Reshaping a minibinder against an arsenate reductase

The target was arsenate reductase from Nonomuraea, with this sequence: MEIWINPACSKCRSALSVLDAEAAEYTVRRYLDDPPDEAEIREVLTRLGLEPWDIARTGEARAAELGMDAWPRDAQTRDRWICALAEHPILIQRPIITADDGSAVIGRSEEAVRDALSRPSPGDAGA

The starting design was an 86-residue minibinder: DAEVNAFLEEVVYNPSAYYSNPVFKFYFRRFTRYYFWRRAVRRKLRRALRRGGSRRRIRKYRRRLRFARRQIRFYYLILLIVLAAQ

Co-folded model of the target and the binder:
């Protein structure tokens, strides 16, 4: 399990507290210091079952500078959104948890974080 | 499997062409779950082999890899059928 963390974000700290309380084994990725490239963003979006505009923090000053509120949310602009997230990782919604079961969640609630922990391995019948 | 990997990359790079079909989207989520789980299990197996993990853990991870490969191929074939039917 890997979790994308901004330590300044209260939701990230809350997600870590839940993981620690459950004695979960995880690795921390400080994605602002070790940013994902476009290929990794595409993979994470696939794991989430989401589009790039679903994980873009459009309230950020950088999003306003780019005029992202005016960007279409369609197939023609999808790569533009992904490029912006890779170039400006502050725009990426956090925390993102990539679970060992091959799924992912945006861990902005205790329920979402616990959902990532409660998912059975696909080869195990127990969950 | 180069064929399965190329398929995943195609959909990952251009999902809008595929996700308009809800049947495709449903089975593709199952396919990707097994695909990425297999990668996680492979990493755990490599770590266990490098660090001298127990024979029981190594056998468990190898069994999970075989199961994952079967599920990945199963859902891949379903996805090809779904594409052929649209």
């Amino acid at each position: 399990m890997e979790i994308w963390i901004n330590p300044a974000c209260s939701k990230c700290r809350s997600a870590l507290s839940v993981l620690d309380a459950e004695a979960a084994e995880y690795t921390v990725r400080r994605y602002l210091d070790d940013p994902p490239d476009e290929a990794e963003i595409r993979e994470v979006l696939t794991r989430l079952g989401l589009e790039p505009w679903d994980i873009a923090r459009t309230g950020e000053a950088r999003a306003a500078e780019l005029g992202m509120d005016a960007w279409p949310r369609d197939a023609q602009t999808r790569d533009r959104w992904i490029c912006a997230l890779a170039e400006h990782p502050i725009l990426i919604q956090r925390p993102i948890i990539t679970a060992d079961d091959g799924s992912a969640v945006i861990g902005r609630s205790e329920e979402a974080v616990r959902d990532a922990l409660s998912r059975p391995s696909p080869g195990d019948a127990g969950a | 499997d180069a064929e399965v990997n190329a398929f995943l990359e195609e959909v990952v790079y251009n999902p809008s062409a595929y996700y308009s079909n809800p049947v495709f989207k449903f089975y593709f989520r199952r396919f990707t779950r097994y695909y990425f789980w297999r990668r996680a299990v492979r990493r755990k197996l490599r770590r266990a082999l490098r660090r001298g993990g127990s024979r029981r853990r190594i056998r468990k991870y190898r069994r999970r890899l075989r199961f994952a490969r079967r599920q990945i191929r199963f859902y891949y074939l379903i996805l090809l059928i779904v594409l052929a039917a649209q």

The site included a helical stretch of the target bearing R42, E43, T46 and R47, an acidic loop with D100 and D101, and the tail from S121 onward. The binder's second helix made most of the contacts, flanked by the first and third. All structures and effects described here came from computation, and none was measured in the laboratory. Each mutant was built on and compared with the best design so far, called the reference.

We began with V12P, in the first helix, where valine had rested against the target's R42 and T46. The mutant scored below the reference. Proline kept no steady contact, although the binder's Y19 gained a hydrogen bond to the target's E51. Proline lacks the backbone NH that a helix uses, so local distortion may have added to the lost packing.

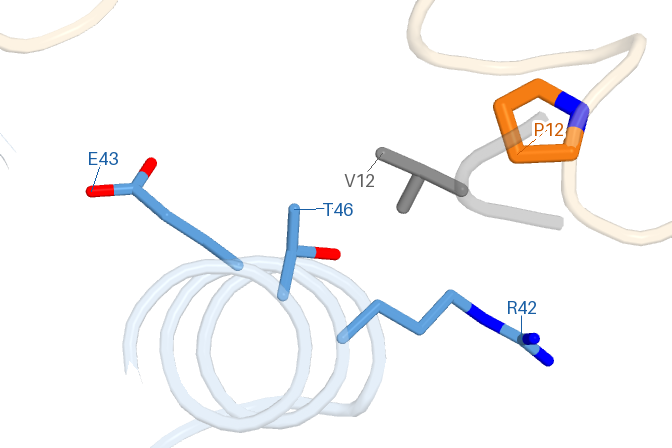
Close-up of V12P near target R42, E43 and T46, with the old side chain gray, the new one orange and target residues blue. The close-ups each come from a single predicted structure, whose polar contacts are dashed; the text counts only contacts that most of the models share.

W37F/R39G altered the second helix. Tryptophan had lain against the target's D101 and S121 through G123, and arginine had formed a salt bridge with its E43. Predicted affinity fell. Phenylalanine touched only D101 and P122, and glycine made no lasting contact. The missing salt bridge, glycine's poor helix propensity or the smaller ring could each have contributed.

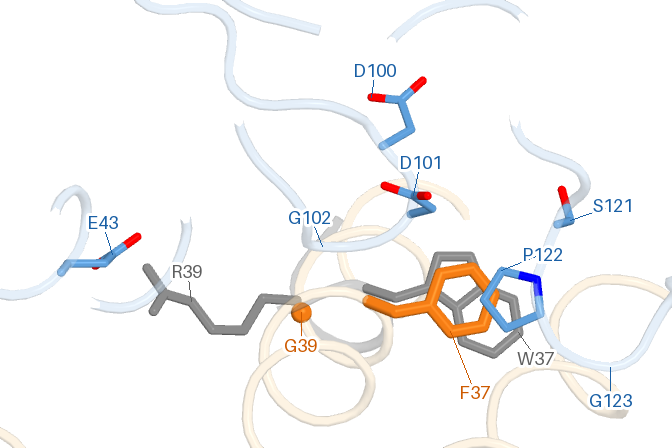
Close-up of W37F/R39G with target E43, D100 to G102 and S121 to G123.

R33Y/W37E replaced the same tryptophan along with R33, which had paired with the target's D101, hydrogen-bonded to the P120 backbone and touched P122. This was predicted to destabilize the complex greatly, and the binder could not be placed reliably. Removing a positive charge and adding a negative one beside an acidic loop was a plausible cause.

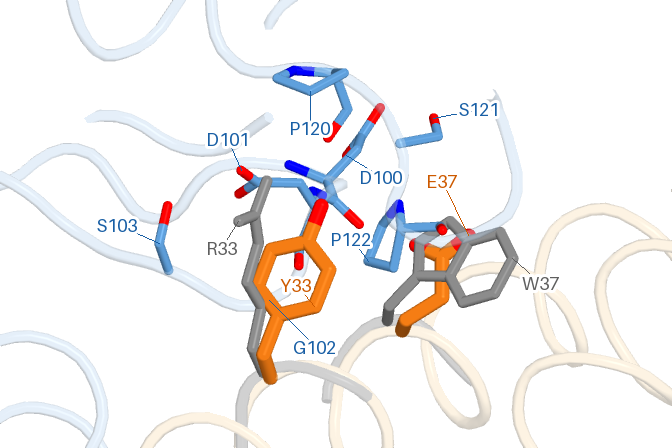
Close-up of R33Y/W37E, overlaid on the reference pose, with target D100 to S103 and P120 to P122.

R29D/R33S changed R33 together with R29, a hydrogen-bond donor to the backbone of the target's T46. The mutant scored far below the reference. The binder sat differently, with neither new residue engaged. Both side chains were probably too short to replace the arginines, and aspartate could not donate the hydrogen bond.

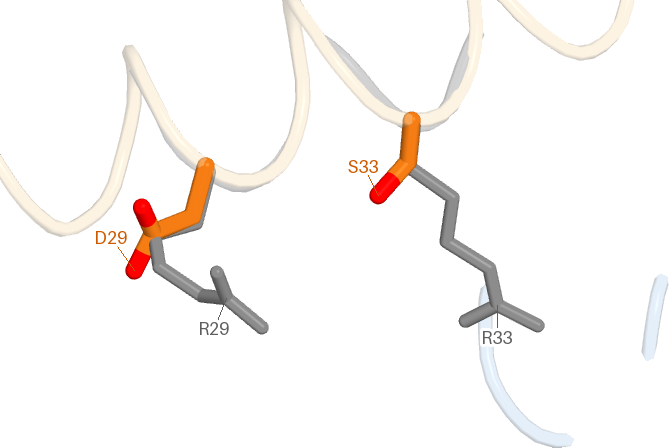
Close-up of R29D/R33S, with the two binders superimposed.

In Y13F/F36I, the original tyrosine had leaned on the target's R42, and the phenylalanine had nestled among its E43, R47 and G102. Predicted affinity fell sharply. The pose shifted, and neither replacement held a steady contact. Branched isoleucine may have been a poor stand-in for a flat ring, but the lost tyrosine hydroxyl could also have mattered.

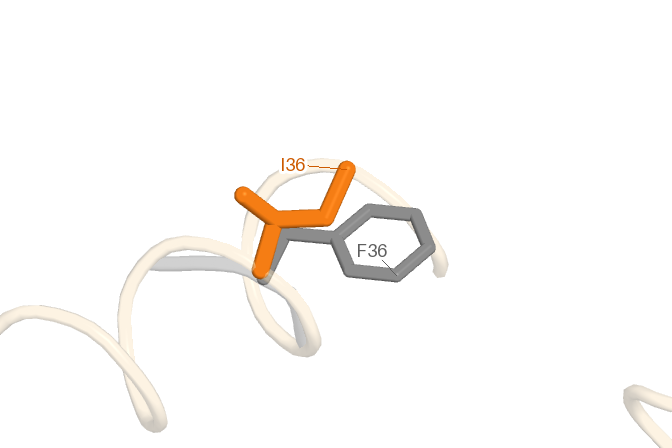
Close-up of F36I, with the two binders superimposed.

Y34F/W37Y exchanged two aromatics, Y34 on the target's P122 and W37 between its acidic loop and tail. Predicted affinity rose, and this mutant became the reference. F34 stayed on P122, while Y37 touched D101 and P122 and made a hydrogen bond to the P122 backbone. The binder's F67 also reached P122. Aromatic rings stack well on proline, and the new hydrogen bond may have secured the tail, though this pair alone could not assign the credit.

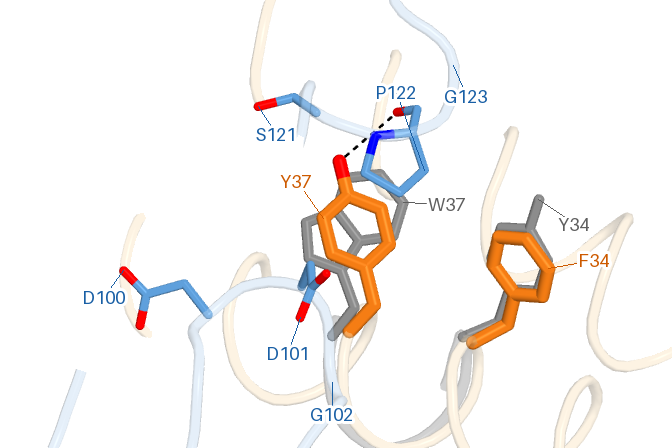
Close-up of Y34F/W37Y with target D100 to G102 and S121 to G123.

F28W enlarged a second-helix ring that lay against the target's T46. It was expected to enhance affinity and was carried forward. Tryptophan had the same partner, so no new contact explained the gain, but its broader face may have covered the threonine better.

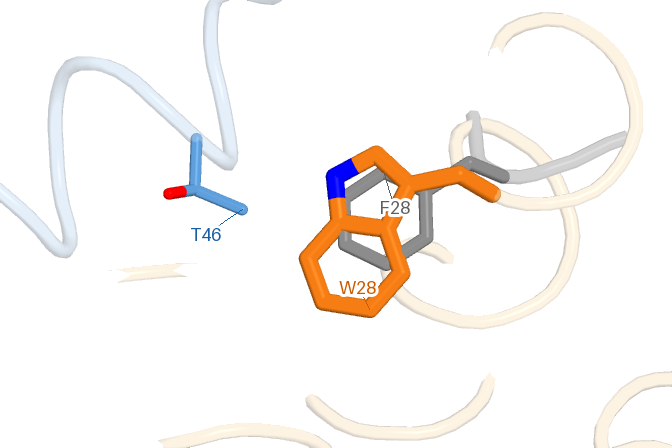
Close-up of F28W with target T46.

K44F/F67L replaced a lysine paired with the target's D100 and a third-helix ring resting on its P122 and G123. The mutant scored below the reference. F44 touched D100 without complementing its charge, L67 reached only G123, and the binder's Y37 lost its hydrogen bond. Either a weaker charge match or a looser hold on the tail could have been responsible.

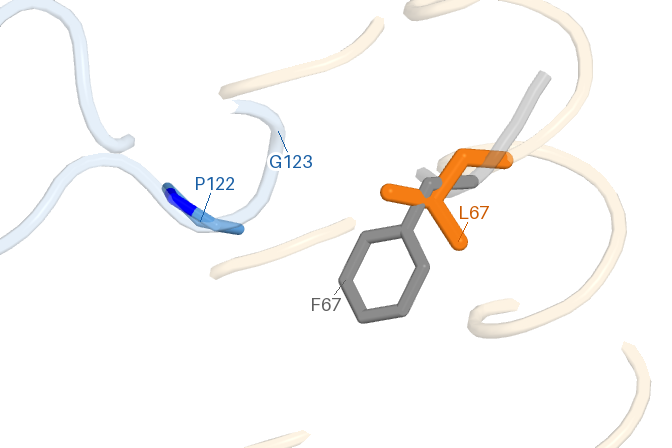
Close-up of F67L with target P122 and G123.

R29L/T32S came next. R29 was by then hydrogen-bonded to the backbone of the target's T46 and R47 and touching G49, while T32 rested on T46. Predicted affinity dropped steeply. Both replacements merely grazed the target, and the binder's V12 and Y13 left the target's R42, despite new loop contacts with its E51. Leucine offered no side-chain donor and serine lacked threonine's methyl group, which probably loosened this patch.

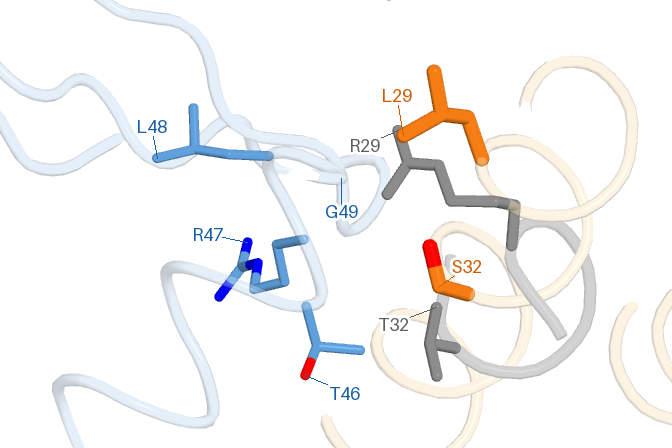
Close-up of R29L/T32S with target T46 to G49.

S20P/A40E changed a loop serine with no steady target contact and a second-helix alanine that just brushed the target's D100. The pair was predicted to stabilize the complex and became the reference. E40 formed a salt bridge with the target's R47 and lay against D100, despite their like charges, and the binder's F36 gained contact with the target's T46. The bridge may have outweighed the repulsion. P20 stayed off the target but could have helped by stiffening the loop.

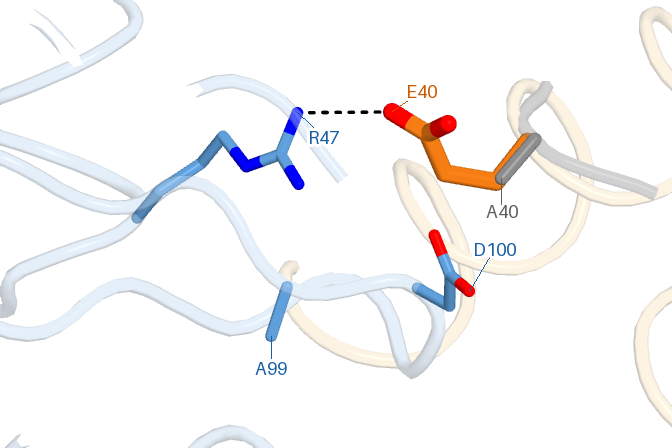
Close-up of A40E with target R47, A99 and D100.

F34Y restored the hydroxyl to a ring lying on the target's P122. Predicted affinity was essentially unchanged, and F34 was kept. Tyrosine made the same contact, which suggested that the earlier gain from Y34F/W37Y had come mainly from position 37.

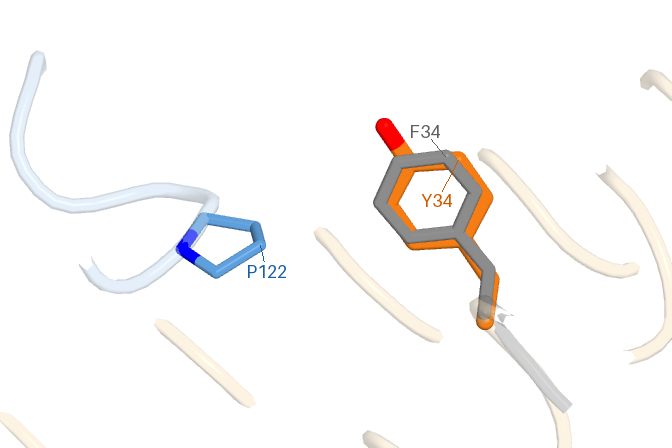
Close-up of F34Y with target P122.

Y13H/F36M replaced the tyrosine on the target's R42 and the phenylalanine now surrounded by its E43, T46, R47 and G102. This mutant scored far below the reference. The binder adopted another pose, with both new residues disengaged. Flexible methionine, like isoleucine before it, may have failed to fill the ring's place, but again position 13 had changed too.

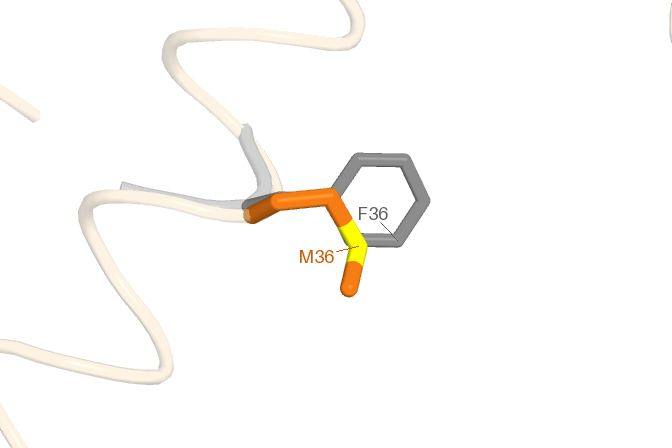
Close-up of F36M, with the two binders superimposed.

Y13Q/R29Q put glutamine in place of the ring on the target's R42 and the arginine bonded to its T46 and R47 backbone. A large reduction in affinity was expected. No dependable pose emerged. Glutamine could donate hydrogen bonds, but presumably fell short without arginine's reach and charge or tyrosine's flat surface.

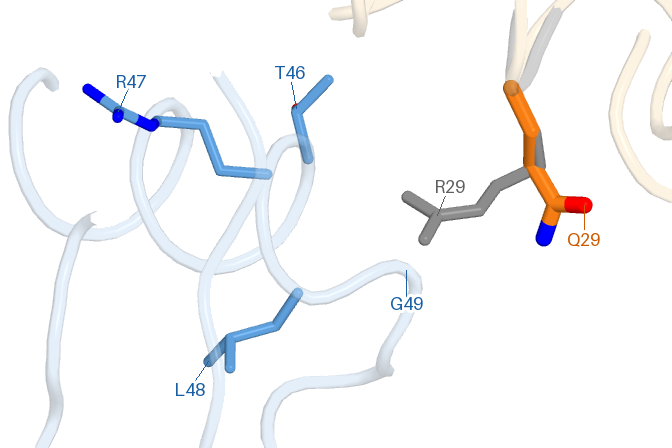
Close-up of R29Q, overlaid on the reference pose, with target T46 to G49.

Y13D/K44I changed the binder's partners for the target's R42 and D100. Predicted affinity fell a long way. Each new residue made only glancing contact. Although aspartate was opposite in charge to R42, it formed no salt bridge, suggesting that ring packing suited this spot better. Isoleucine also gave up the lysine's salt bridge.

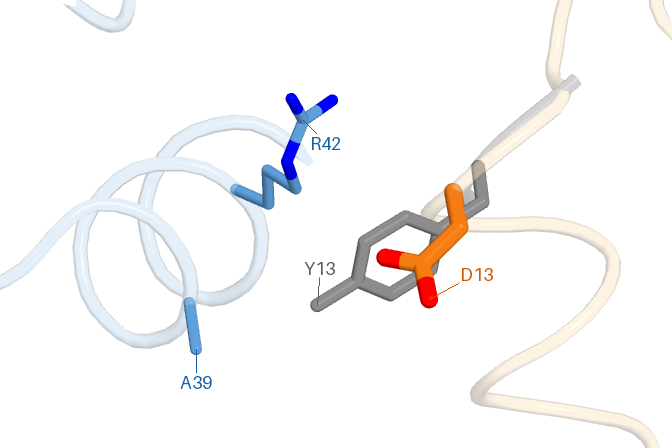
Close-up of Y13D with target A39 and R42.

Y13D/Y37L replaced both the tyrosine on the target's R42 and the one hydrogen-bonded to its P122. The mutant was predicted to destabilize the complex severely. Its placement was too uncertain to read contacts from, but losing a ring on each side of the site was a likely reason.

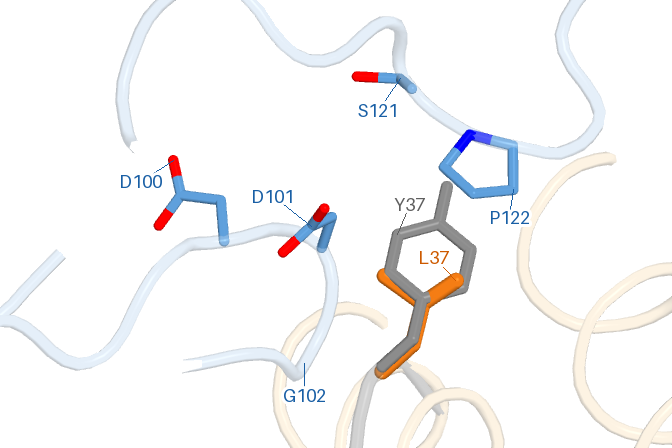
Close-up of Y37L, overlaid on the reference pose, with target D100 to G102, S121 and P122.

K44R/K60R preserved both charges. K44 had bridged to the target's D100, while K60, in the third helix, had scarcely reached its D124. The mutant scored below the reference. Both arginines only skimmed those partners, and the binder's E40 lost its bridge to the target's R47. The bulkier group at 44 may have disturbed this cluster of charges, so charge alone seemed insufficient.

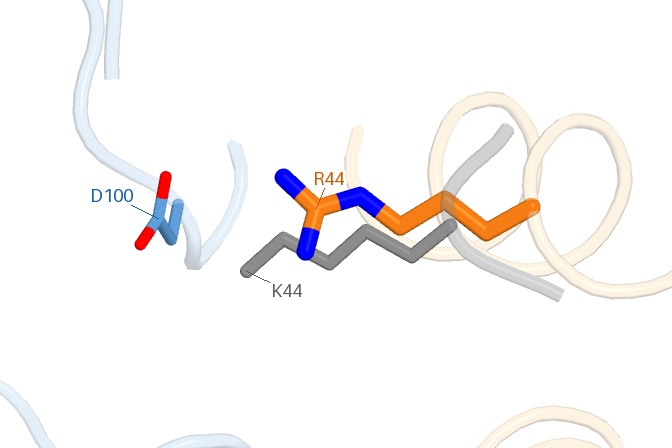
Close-up of K44R with target D100.

Y37W returned tryptophan to the position where tyrosine touched the target's D101 and bonded to the P122 backbone. Predicted affinity fell markedly. Tryptophan actually touched more of the tail, reaching G123 and hydrogen-bonding to S121. However, the P122 hydrogen bond disappeared, as did contacts of the binder's R29 and R64 with the target's G49 and S121. This single substitution supported tyrosine at 37, probably for its fit and the placement of its hydroxyl.

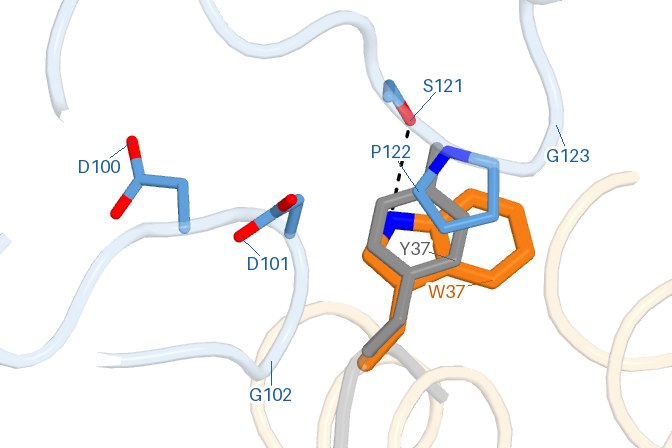
Close-up of Y37W with target D100 to G102 and S121 to G123.

P15K/R33E replaced a loop proline resting on the target's R78 and the arginine paired with its D101. It was expected to reduce affinity drastically, and no trustworthy pose was found. In the reference arrangement, both new residues would have faced like charges, making repulsion a reasonable explanation.

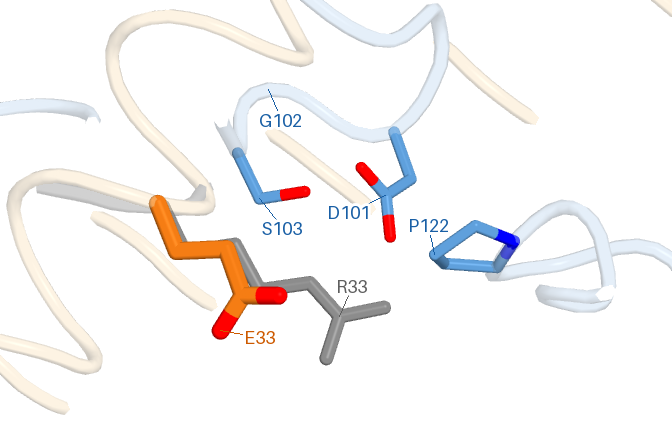
Close-up of R33E, overlaid on the reference pose, with target D101 to S103 and P122.

The best design overall therefore carried S20P/F28W/Y34F/W37Y/A40E. It scored far above the starting design, with a confidently predicted interface, and had this sequence: DAEVNAFLEEVVYNPSAYYPNPVFKFYWRRFTRFYFYRREVRRKLRRALRRGGSRRRIRKYRRRLRFARRQIRFYYLILLIVLAAQ

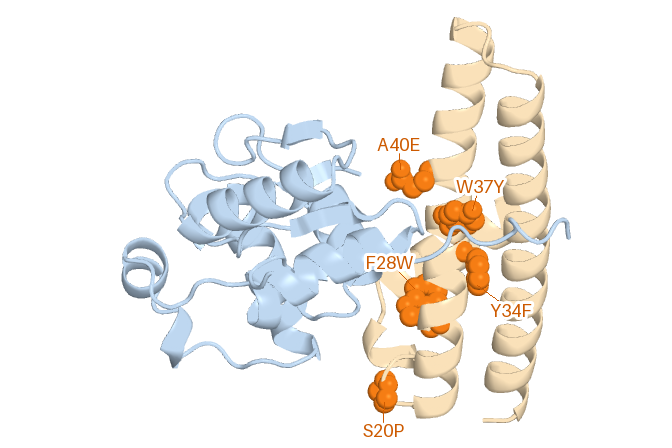
The whole final complex, with the target pale blue, the binder pale orange and side chains that differ from the start as orange spheres.

For this target, the predictions favored a binder helix combining aromatic packing with well-placed charges. The clearest preferences were tryptophan over phenylalanine at 28, against the target's T46, and tyrosine over tryptophan at 37, bonded to the backbone of its P122. Either phenylalanine or tyrosine served at 34. Evidence from paired substitutions also favored keeping the rings of the binder's Y13, F36 and F67, the methyl-bearing T32, and the long donor R29. Among the charges, the favored arrangement set the binder's R33, K44, R39 and E40 against the target's D101, D100, E43 and R47, respectively, with E40 tested only alongside the loop proline at 20.

The predictions argued against proline at binder position 12, acidic residues at 33 or 37 beside the acidic loop, and non-aromatic replacements for the interface rings. Even keeping a charge or touching more of the target did not ensure a higher predicted affinity when the side chain's shape changed.